# An antibody Fv against a Heliomicrobium DsrE/DsrF-like protein

This site poses a problem of mixed chemistry. Loops rich in aspartate and lysine lie next to a nonpolar patch of proline, alanine and aromatic rings, which is bordered by glutamates. A binder has to satisfy the charged groups it takes away from water while also covering the nonpolar surface. The target was a DsrE/DsrF-like family protein from Heliomicrobium, possibly a single domain of it, and the binder was an antibody Fv. All structures and changes in binding described here were predicted by computation, and none was measured.

Target sequence: MKIIYHVGDMQGWPKVFNSLGGFFQVAPQSFDLLILANGPGVQGLVKTDNPQGDFSPYERLPELVEKGAKILACENALRRNNIDVKDLPAFVSTVSSSIVELAEKQAAGYSYIRA

Starting Fv: VH: EVKLHQSGAELVNPGASVKISCKAPGYTSIENFIEWVKQRPGHGLEWIGEINANTGRTNYNEKFKDKATFTADTSSNTAYMQLSSLTSDDSAVYYCAKNMSRYWGQGTTVTVSS VL: DIELTQSPSSMYASLGERVTITCKASQDVKLFLNWFQQKPGKSPKTLIYHARYLFDGVPSRFSGSGSGQDYSLIISSLEFEDMGIYYCLQLSGSPSTFGGGTKLELK

In silico complex, binder last:
């Protein structure tokens, strides 16, 4: 089972944790789960001292990684949001273009889910 | 490569204050945390706290909240730590660090004369 | 505060030996644990960040493992240049805290 879960804004992050919590309880032993952040969604990947609202995904990202998810950040989105790649957690990888990554993964048999 | 450059060694009198600088490249990120660490011979390392250089917001270790004051100057990409009411217990090497303590400054030795 | 307990506090090892240093946290630190080396009179040098990710320029004989409360730094084959003091550091809770260090000396 191959999934690419797309987070385009900060409002998508609570949905990621809610739906994947359920997924991990019933998922097959072998899966390939990618979580791709682009747009303002990349703001959830960095430490912040000014959380706007009730949810900060940064401190919970290890929960996803420990369960086997791979977290990807779009480099164009990082630049547009003034995020230096050196401020990302070590377990977050980058891709040069989210559109290209999404297209290539779907062509490789990944199911697309928009958060 | 991230290079952090700290100000030079300080020899100071008890009761005085000292201000240590840490110049870091790249204050252009939306979040820009600079961390401060104390190391005394035989006493290990202690996290003093951090400042978000872009917002001025600070988070102090409770142990140091009455000892250390952080400031930052975005125009010069420099963070500062002021130590007040110095005693011999404040004699140490002080480090700044960045990017979740991946990059470390060269250290600043503070010696409080007895 | 989150306590980090390193074991051993000091050790002697021979060239080529596999060395394991452990760091136990008083609570789950969620992979936010770094390892660094410090030689006398020098600033810290990061080896491993976020439990198991090798820092650029660090030899591949270094590796990190663990999760939750239990973490290890491993040197697969000890070399002369690996002598020094090794520390773990957690960045999950506030304040961030350090292990007491492990002094590694050549036998």
């Amino acid at each position: 089972m191959k999934i690419i879960y797309h987070v385009g804004d900060m409002q998508g992050w609570p949905k990621v944790f809610n739906s994947l919590g359920g997924f991990f309880q019933v998922a097959p032993q072998s899966f390939d789960l990618l979580i791709l952040a682009n747009g303002p969604g990349v703001q959830g990947l960095v430490k912040t001292d000014n959380p706007q609202g009730d949810f900060s995904p940064y401190e919970r990202l290890p929960e996803l990684v420990e369960k086997g998810a791979k977290i990807l950040a779009c480099e164009n989105a990082l630049r547009r949001n003034n995020i230096d790649v050196k401020d990302l957690p070590a377990f977050v990888s980058t891709v040069s273009s989210s559109i290209v990554e999404l297209a290539e993964k779907q062509a490789a048999g990944y199911s697309y889910i928009r958060a | 490569e991230v290079k952090l450059h700290q100000s030079g060694a300080e020899l100071v009198n008890p009761g005085a204050s000292v201000k240590i600088s840490c110049k870091a490249p790249g204050y252009t990120s939306i979040e820009n945390f600079i961390e401060w660490v104390k190391q005394r011979p035989g006493h290990g390392l202690e996290w003093i706290g951090e400042i978000n250089a872009n917002t001025g917001r600070t988070n102090y270790n409770e142990k140091f909240k009455d000892k250390a004051t952080f400031t930052a100057d975005t125009s010069s990409n420099t963070a500062y730590m002021q130590l007040s009411s110095l005693t011999s217990d404040d004699s140490a090497v002080y480090y700044c660090a960045k990017n979740m303590s991946r990059y470390w400054g060269q250290g600043t030795t503070v010696t409080v004369s007895s | 505060d989150i306590e980090l307990t390193q074991s051993p506090s000091s050790m002697y090892a021979s060239l080529g030996e596999r060395v394991t240093i452990t760091c136990k946290a008083s609570q789950d630190v969620k992979l936010f644990l770094n390892w660094f080396q410090q030689k006398p009179g020098k600033s810290p040098k990061t080896l491993i960040y976020h439990a198991r990710y090798l820092f650029d320029g660090v030899p591949s004989r270094f590796s990190g493992s663990g999760s939750g409360q239990d973490y290890s730094l491993i040197i697969s084959s000890l070399e002369f240049e690996d002598m020094g003091i090794y520390y773990c550091l957690q960045l999950s809770g506030s304040p961030s805290t350090f292990g007491g260090g492990t002094k590694l000396e050549l036998k």

Residues are numbered sequentially along each chain, without an antibody numbering scheme. In the starting model, the heavy chain faced the target's K47–D49 loop and its N82–D87 stretch, while the light chain covered target Y58, P62, E66 and P89–F91. At each step a script mutated the parent, meaning the best design so far, and the variant was compared with it.

## The CDR-H1 and CDR-L2 edges

Step 1, heavy-chain S29H/I30V, underperformed the parent in silico. In CDR-H1, the serine had hydrogen-bonded to target D87 and to the backbone of target N82 and D84, and histidine kept only the D87 bond. Valine still packed against target N82 but lacked the backbone-to-backbone hydrogen bond seen with isoleucine. The pair probably loosened the close fit between the two loops.

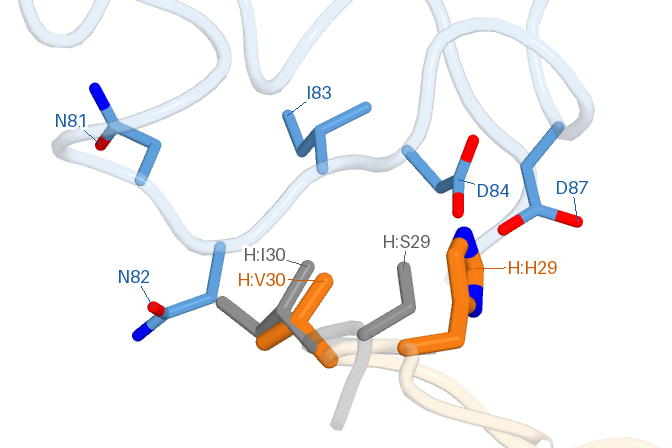
Heavy-chain S29H/I30V near target N82, D84 and D87, with old side chains in gray, new ones in orange and target residues in blue. Dashes in these pictures mark polar contacts in a single prediction; a bond that most other predictions lack is treated as absent in the text.

Step 2, light-chain R52K/Y53N, was predicted to be roughly neutral. Lysine did not maintain the arginine's salt bridge to target E66, and asparagine touched target A90 without reaching F91 as the tyrosine had. These CDR-L2 contacts seemed dispensable, perhaps because an exposed salt bridge gains little over solvation by water. The parent was retained.

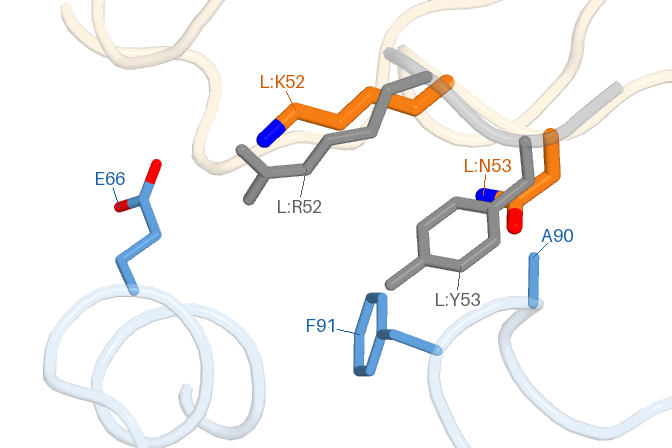
Light-chain R52K/Y53N beside target E66, A90 and F91.

## The K47–D49 loop and the nonpolar patch

Step 3 combined heavy-chain R57H with light-chain F32L, and computed binding fell sharply. The CDR-H2 arginine had formed a salt bridge with target D49, while the CDR-L1 phenylalanine had rested on target Y58, P62 and F91. Histidine is shorter and mostly uncharged, and leucine lacks a broad, flat face. The variant could not be placed reliably on the target, so neither explanation could be checked.

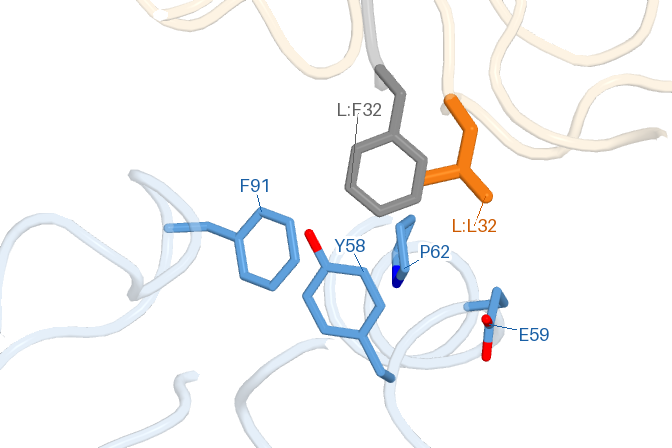
Light-chain F32L among target Y58, E59, P62 and F91.

In step 4, heavy-chain F33K/E50A was strongly disfavored by the calculation, which found no dependable binding mode. In the parent, heavy-chain F33 lay against target K47, T48 and D49, and heavy-chain E50 formed a salt bridge with that same lysine. The mutations removed both the ring and the countercharge and put a positive group nearby, plausibly making the site inhospitable to target K47.

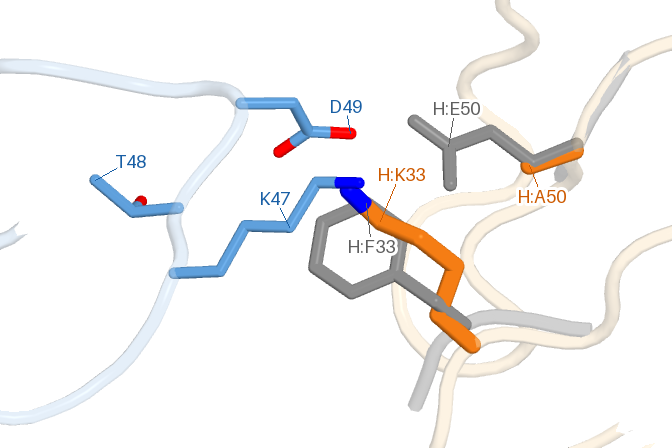
Heavy-chain F33K/E50A near target K47, T48 and D49, with the variant laid onto the parent's pose.

Heavy-chain T55N/Y103D, step 5, underperformed badly in silico and left the orientation of the Fv uncertain. The CDR-H2 threonine had hydrogen-bonded to target D49, and asparagine may have presented its donor at the wrong distance. The CDR-H3 tyrosine had only grazed target K86, so its contacts explained little, although an aspartate there could have disturbed the loop itself.

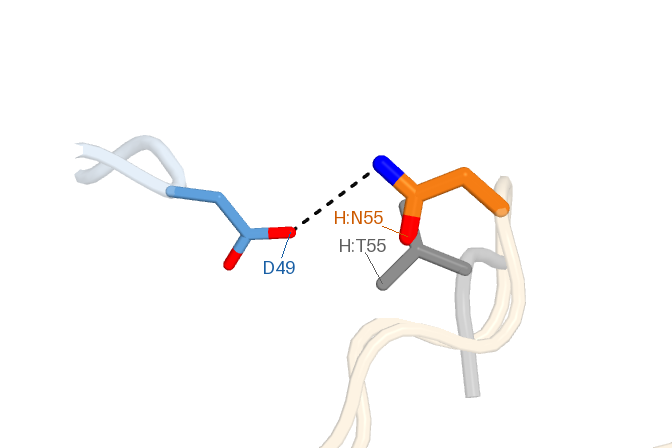
Heavy-chain T55N next to target D49.

Step 6, heavy-chain S29Y with light-chain Y53L, was predicted to be highly deleterious, and no credible complex emerged. A large ring replaced the serine that had bonded to target N82, D84 and D87, and leucine replaced the tyrosine on target A90 and F91. Since step 2 had tolerated loss of that tyrosine, crowding at heavy-chain position 29 was the likelier cause.

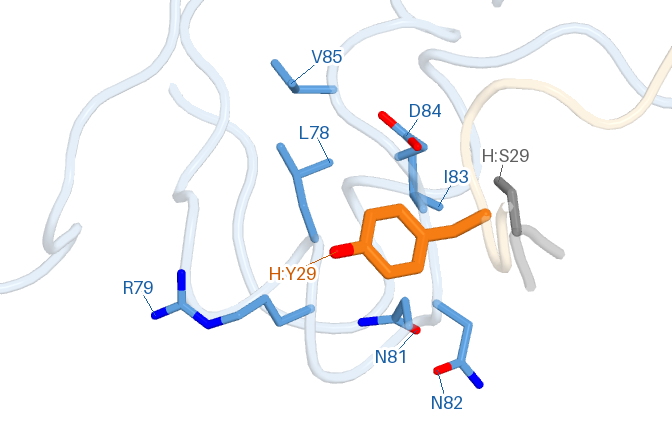
Heavy-chain S29Y against target N81–V85, with the variant laid onto the parent's pose.

With heavy-chain F33Y and light-chain L31I in step 7, computed binding dropped steeply. The tyrosine still packed on target K47 and added hydrogen bonds to the D49 side chain and the backbone of T48 and D49. The isoleucine kept target P62 but exchanged E66 for F91. Elsewhere, light-chain K30 left target P62, and heavy-chain S29 and N99 lost some of their hold on target D84 and K86. The new hydrogen bonds may not have repaid the cost of desolvating a hydroxyl and shifting the interface.

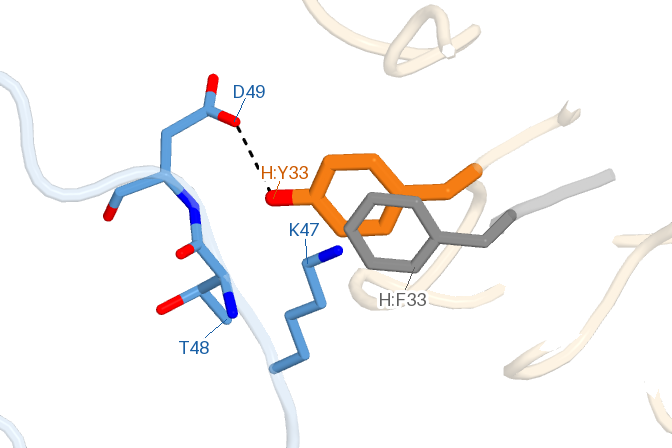
Heavy-chain F33Y beside target K47, T48 and D49.

The calculation heavily disfavored step 8, heavy-chain F33L with light-chain F32Y, and could not settle on a pose. Leucine removed the flat ring that had covered the target's K47–D49 loop, while tyrosine added a hydroxyl to the ring on target Y58, P62 and F91. Either change might have spoiled a snug fit.

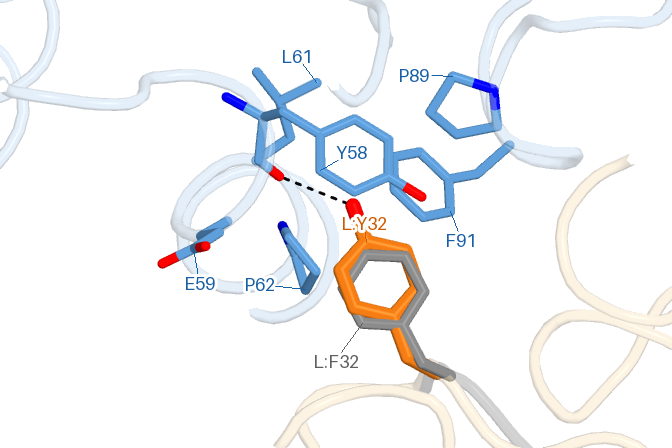
Light-chain F32Y surrounded by target Y58, E59, L61, P62, P89 and F91.

Step 9 paired heavy-chain R57L with light-chain L31V and greatly underperformed in silico. Unlike arginine, leucine could offer no polar partner to target D49. Valine shortened a CDR-L1 side chain that had reached target P62 and E66. Both explanations remained tentative because the modelled complex was unreliable.

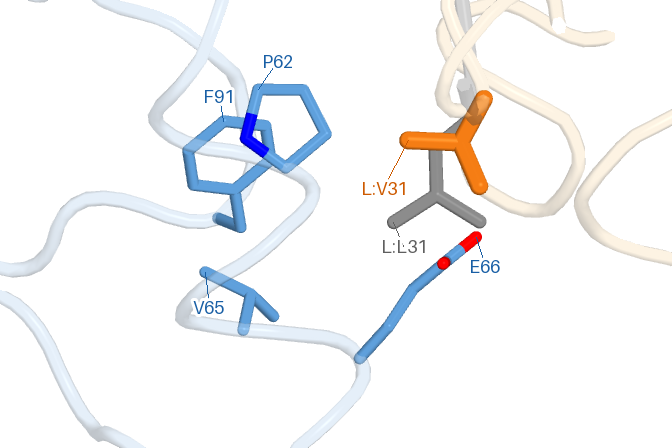
Light-chain L31V near target P62, V65, E66 and F91.

In step 10, light-chain H50I/Y53R sent computed binding far down, without a trustworthy docking geometry. The histidine had packed on target P89 and A90 and hydrogen-bonded to the A90 backbone, a bond that an isoleucine side chain cannot make. Arginine in place of the tyrosine also brought a charge toward nonpolar target A90 and F91, which may have added to the loss.

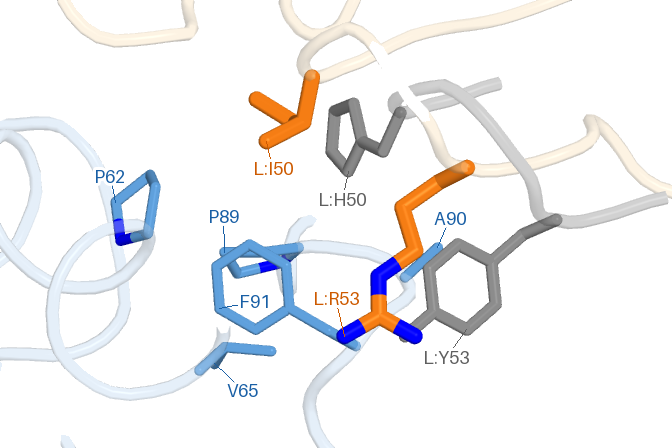
Light-chain H50I/Y53R by target P62, V65, P89, A90 and F91.

## Heavy-chain loops and their acidic neighbors

Step 11, heavy-chain T55S/N99P, was predicted to be severely deleterious. Serine preserved the hydrogen bond to target D49. Proline, however, made no lasting contact where the CDR-H3 asparagine had bonded to target D87 and the K86 backbone. Heavy-chain S29 also lost its bonds to the target backbone, and heavy-chain E31 came close to the like charge of target D87. Proline, rigid and without a hydrogen-bond donor, was the more likely culprit.

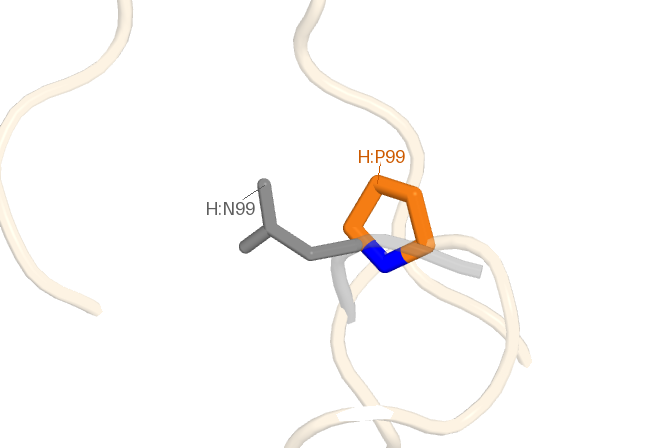
Heavy-chain N99P, with the parent laid onto the new pose and no target residue close enough to be drawn.

Heavy-chain S29F/F33Y fell far short of the parent in silico at step 12, with no well-defined pose. Phenylalanine replaced the serine that had bonded to target N82, D84 and D87 with a bulky nonpolar ring, and the side chain over target K47–D49 again gained a hydroxyl. The result resembled steps 6 and 7 but did not separate the two effects.

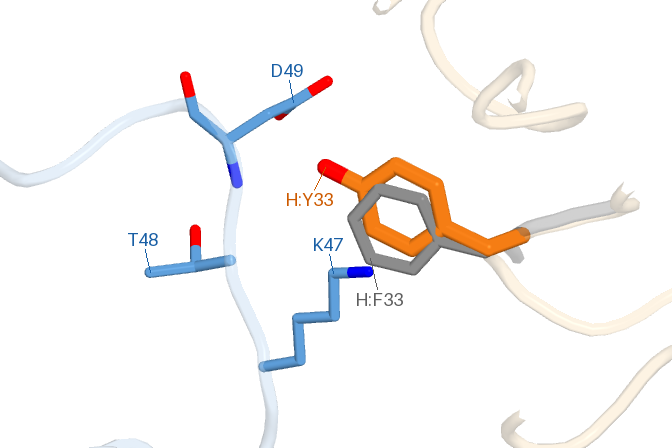
Heavy-chain F33Y at target K47, T48 and D49, with the variant laid onto the parent's pose.

Step 13, heavy-chain Y103H with light-chain F32S, was also strongly disfavored by the calculation, and the placement of the Fv became doubtful. The tyrosine's contact with target K86 had been marginal, whereas the phenylalanine had covered target Y58, P62 and F91. Serine could cover little of that surface, making lost nonpolar packing the simplest interpretation.

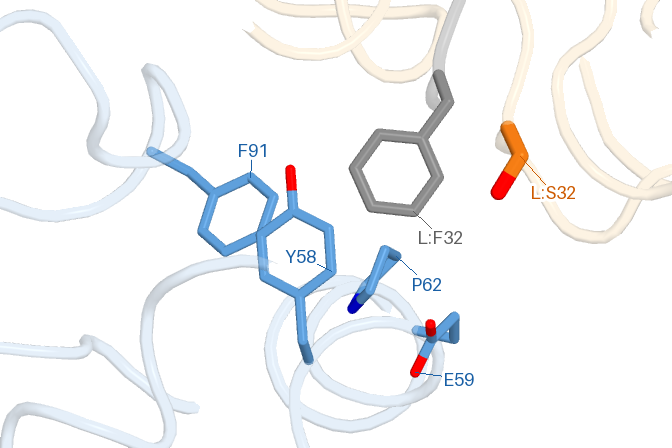
Light-chain F32S facing target Y58, E59, P62 and F91.

In step 14, heavy-chain E31N/N99Y raised computed binding substantially. The CDR-H1 glutamate had packed on and hydrogen-bonded to target T48, but had sat close to negatively charged target D49. Asparagine removed that repulsion and bonded to the backbone of target K47. In CDR-H3, tyrosine gave up the asparagine's hydrogen bonds to target K86 and D87, formed one to D84, and packed along all three residues. Charge relief and broader packing could both have helped, and they evidently outweighed the loss of bonds from heavy-chain S29 and R102 to the target backbone. This variant became the parent.

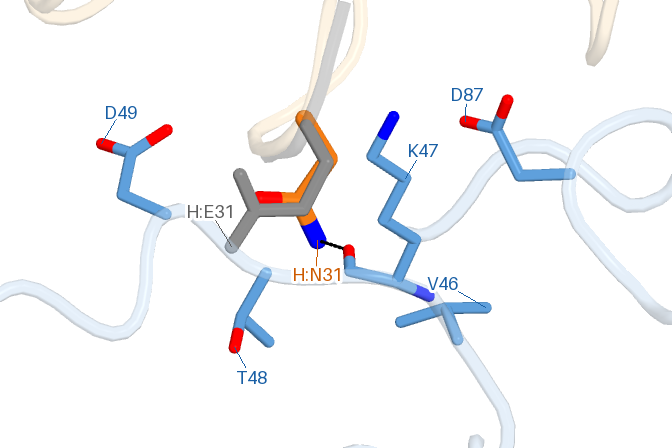
Heavy-chain E31N among target V46, K47, T48, D49 and D87.

## The light-chain framework and the heavy-chain loops

Step 15, heavy-chain S29I with light-chain Y49W, underperformed the new parent by a wide margin in silico and yielded no convincing complex. In this parent the serine packed on target D84 and hydrogen-bonded to D87, a bond unavailable to the isoleucine side chain. Tryptophan enlarged a framework residue that already touched target A90. Crowding at either position was plausible.

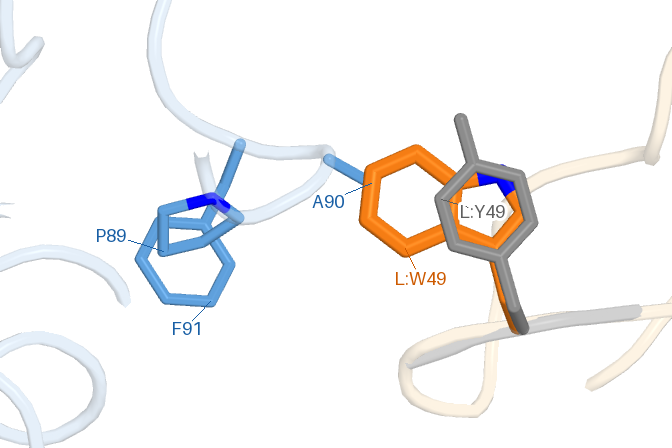
Light-chain Y49W near target P89, A90 and F91, with the variant laid onto the parent's pose.

Step 16, heavy-chain R57T with light-chain Y49V, was predicted to be beneficial. By this point the arginine packed on target D49 and P51 without its original salt bridge. Threonine gave up P51 but both packed on D49 and hydrogen-bonded to it, so a positive charge appeared unnecessary there. Valine only brushed target A90, yet the neighboring light-chain H50 gained contact with target F91, perhaps because it had more room. Heavy-chain E1 also formed a salt bridge with target K86, while heavy-chain F33 lost contact with target T48. The gain could not be assigned to either mutation, and both were carried forward.

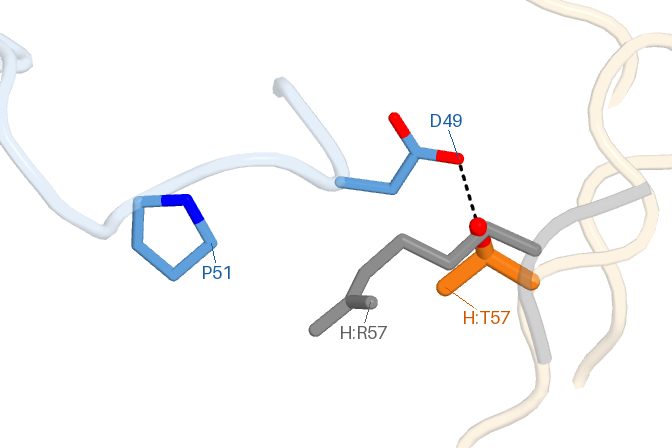
Heavy-chain R57T beside target D49 and P51.

Heavy-chain N31R/M100T, step 17, left computed binding about level. Arginine lost the asparagine's bond to the target K47 backbone and just reached target N82. In CDR-H3, threonine lost the methionine's packing on target D87 and made only glancing contact with target Y58. The salt bridge from heavy-chain E1 disappeared too, but new hydrogen bonds from heavy-chain N32 to target D87 and from heavy-chain R102 to the target L88 backbone may have compensated. The parent was kept.

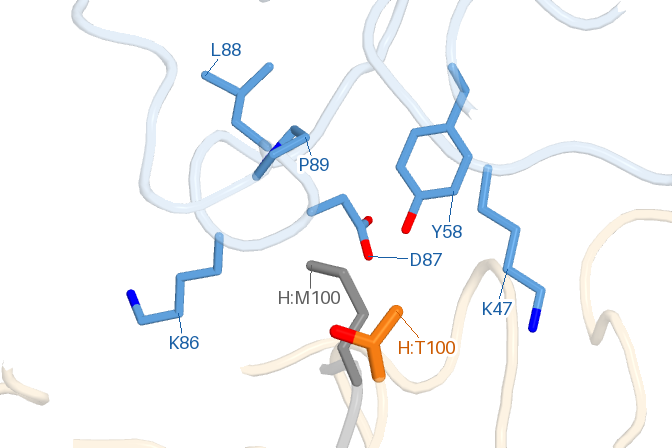
Heavy-chain M100T near target K47, Y58 and K86–P89.

In step 18, heavy-chain Y99D/M100Q was disfavored by the calculation. Aspartate lost the tyrosine's hydrogen bond to target D84 and its packing along D84, K86 and D87, and it placed a negative charge near D87. Glutamine exchanged the methionine's packing on target D87 for a hydrogen bond to target Y58. Heavy-chain E1 and Y103 also stopped packing on target K86. Because step 17 had tolerated replacing the methionine, the aspartate was the more probable cause.

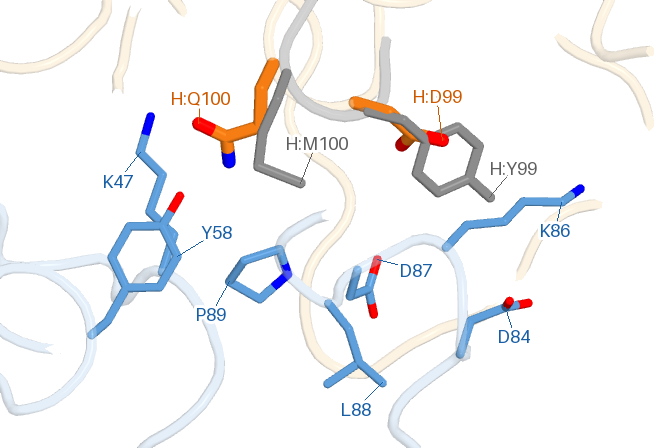
Heavy-chain Y99D/M100Q among target K47, Y58, D84, K86 and D87.

## The interface as a whole

The best design was the one from step 16, carrying heavy-chain E31N/R57T/N99Y and light-chain Y49V. It far outperformed the starting Fv in silico, and its interface was predicted with confidence.

Final Fv: VH: EVKLHQSGAELVNPGASVKISCKAPGYTSINNFIEWVKQRPGHGLEWIGEINANTGTTNYNEKFKDKATFTADTSSNTAYMQLSSLTSDDSAVYYCAKYMSRYWGQGTTVTVSS VL: DIELTQSPSSMYASLGERVTITCKASQDVKLFLNWFQQKPGKSPKTLIVHARYLFDGVPSRFSGSGSGQDYSLIISSLEFEDMGIYYCLQLSGSPSTFGGGTKLELK

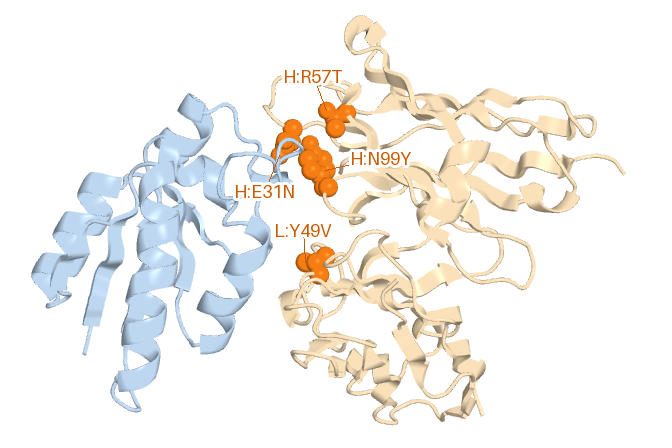
The final complex, with the target in pale blue, the binder in pale orange and side chains that differ from the start as orange spheres.

Every step changed two residues, so preferences at single positions remained inferences. At the target's K47–D49 loop, the predictions favored phenylalanine at heavy-chain 33, a glutamate at heavy-chain 50 to pair with the lysine, and compact neutral hydrogen-bond donors around the aspartate, as supplied by heavy-chain N52, T55 and T57. Along target N82–D87, they favored a small serine at heavy-chain 29, with heavy-chain I30 beside it, and a tyrosine at heavy-chain 99 that could both pack and hydrogen-bond. On the patch around target Y58, P62 and P89–F91, they favored keeping light-chain L31, F32 and H50. Light-chain 52 and 53 tolerated some change, as did heavy-chain 100, and light-chain 49 accommodated a smaller side chain.

The predictions argued against acidic residues at heavy-chain 31 or 99, close to target D49 and D87, against proline at heavy-chain 99, and against bulk at heavy-chain 29. Every variant that replaced heavy-chain F33 or light-chain F32 was strongly disfavored, even when the replacement was tyrosine. Overall, the calculation favored neutral polar groups facing the target's aspartates and unaltered phenylalanine rings at the two main packing sites.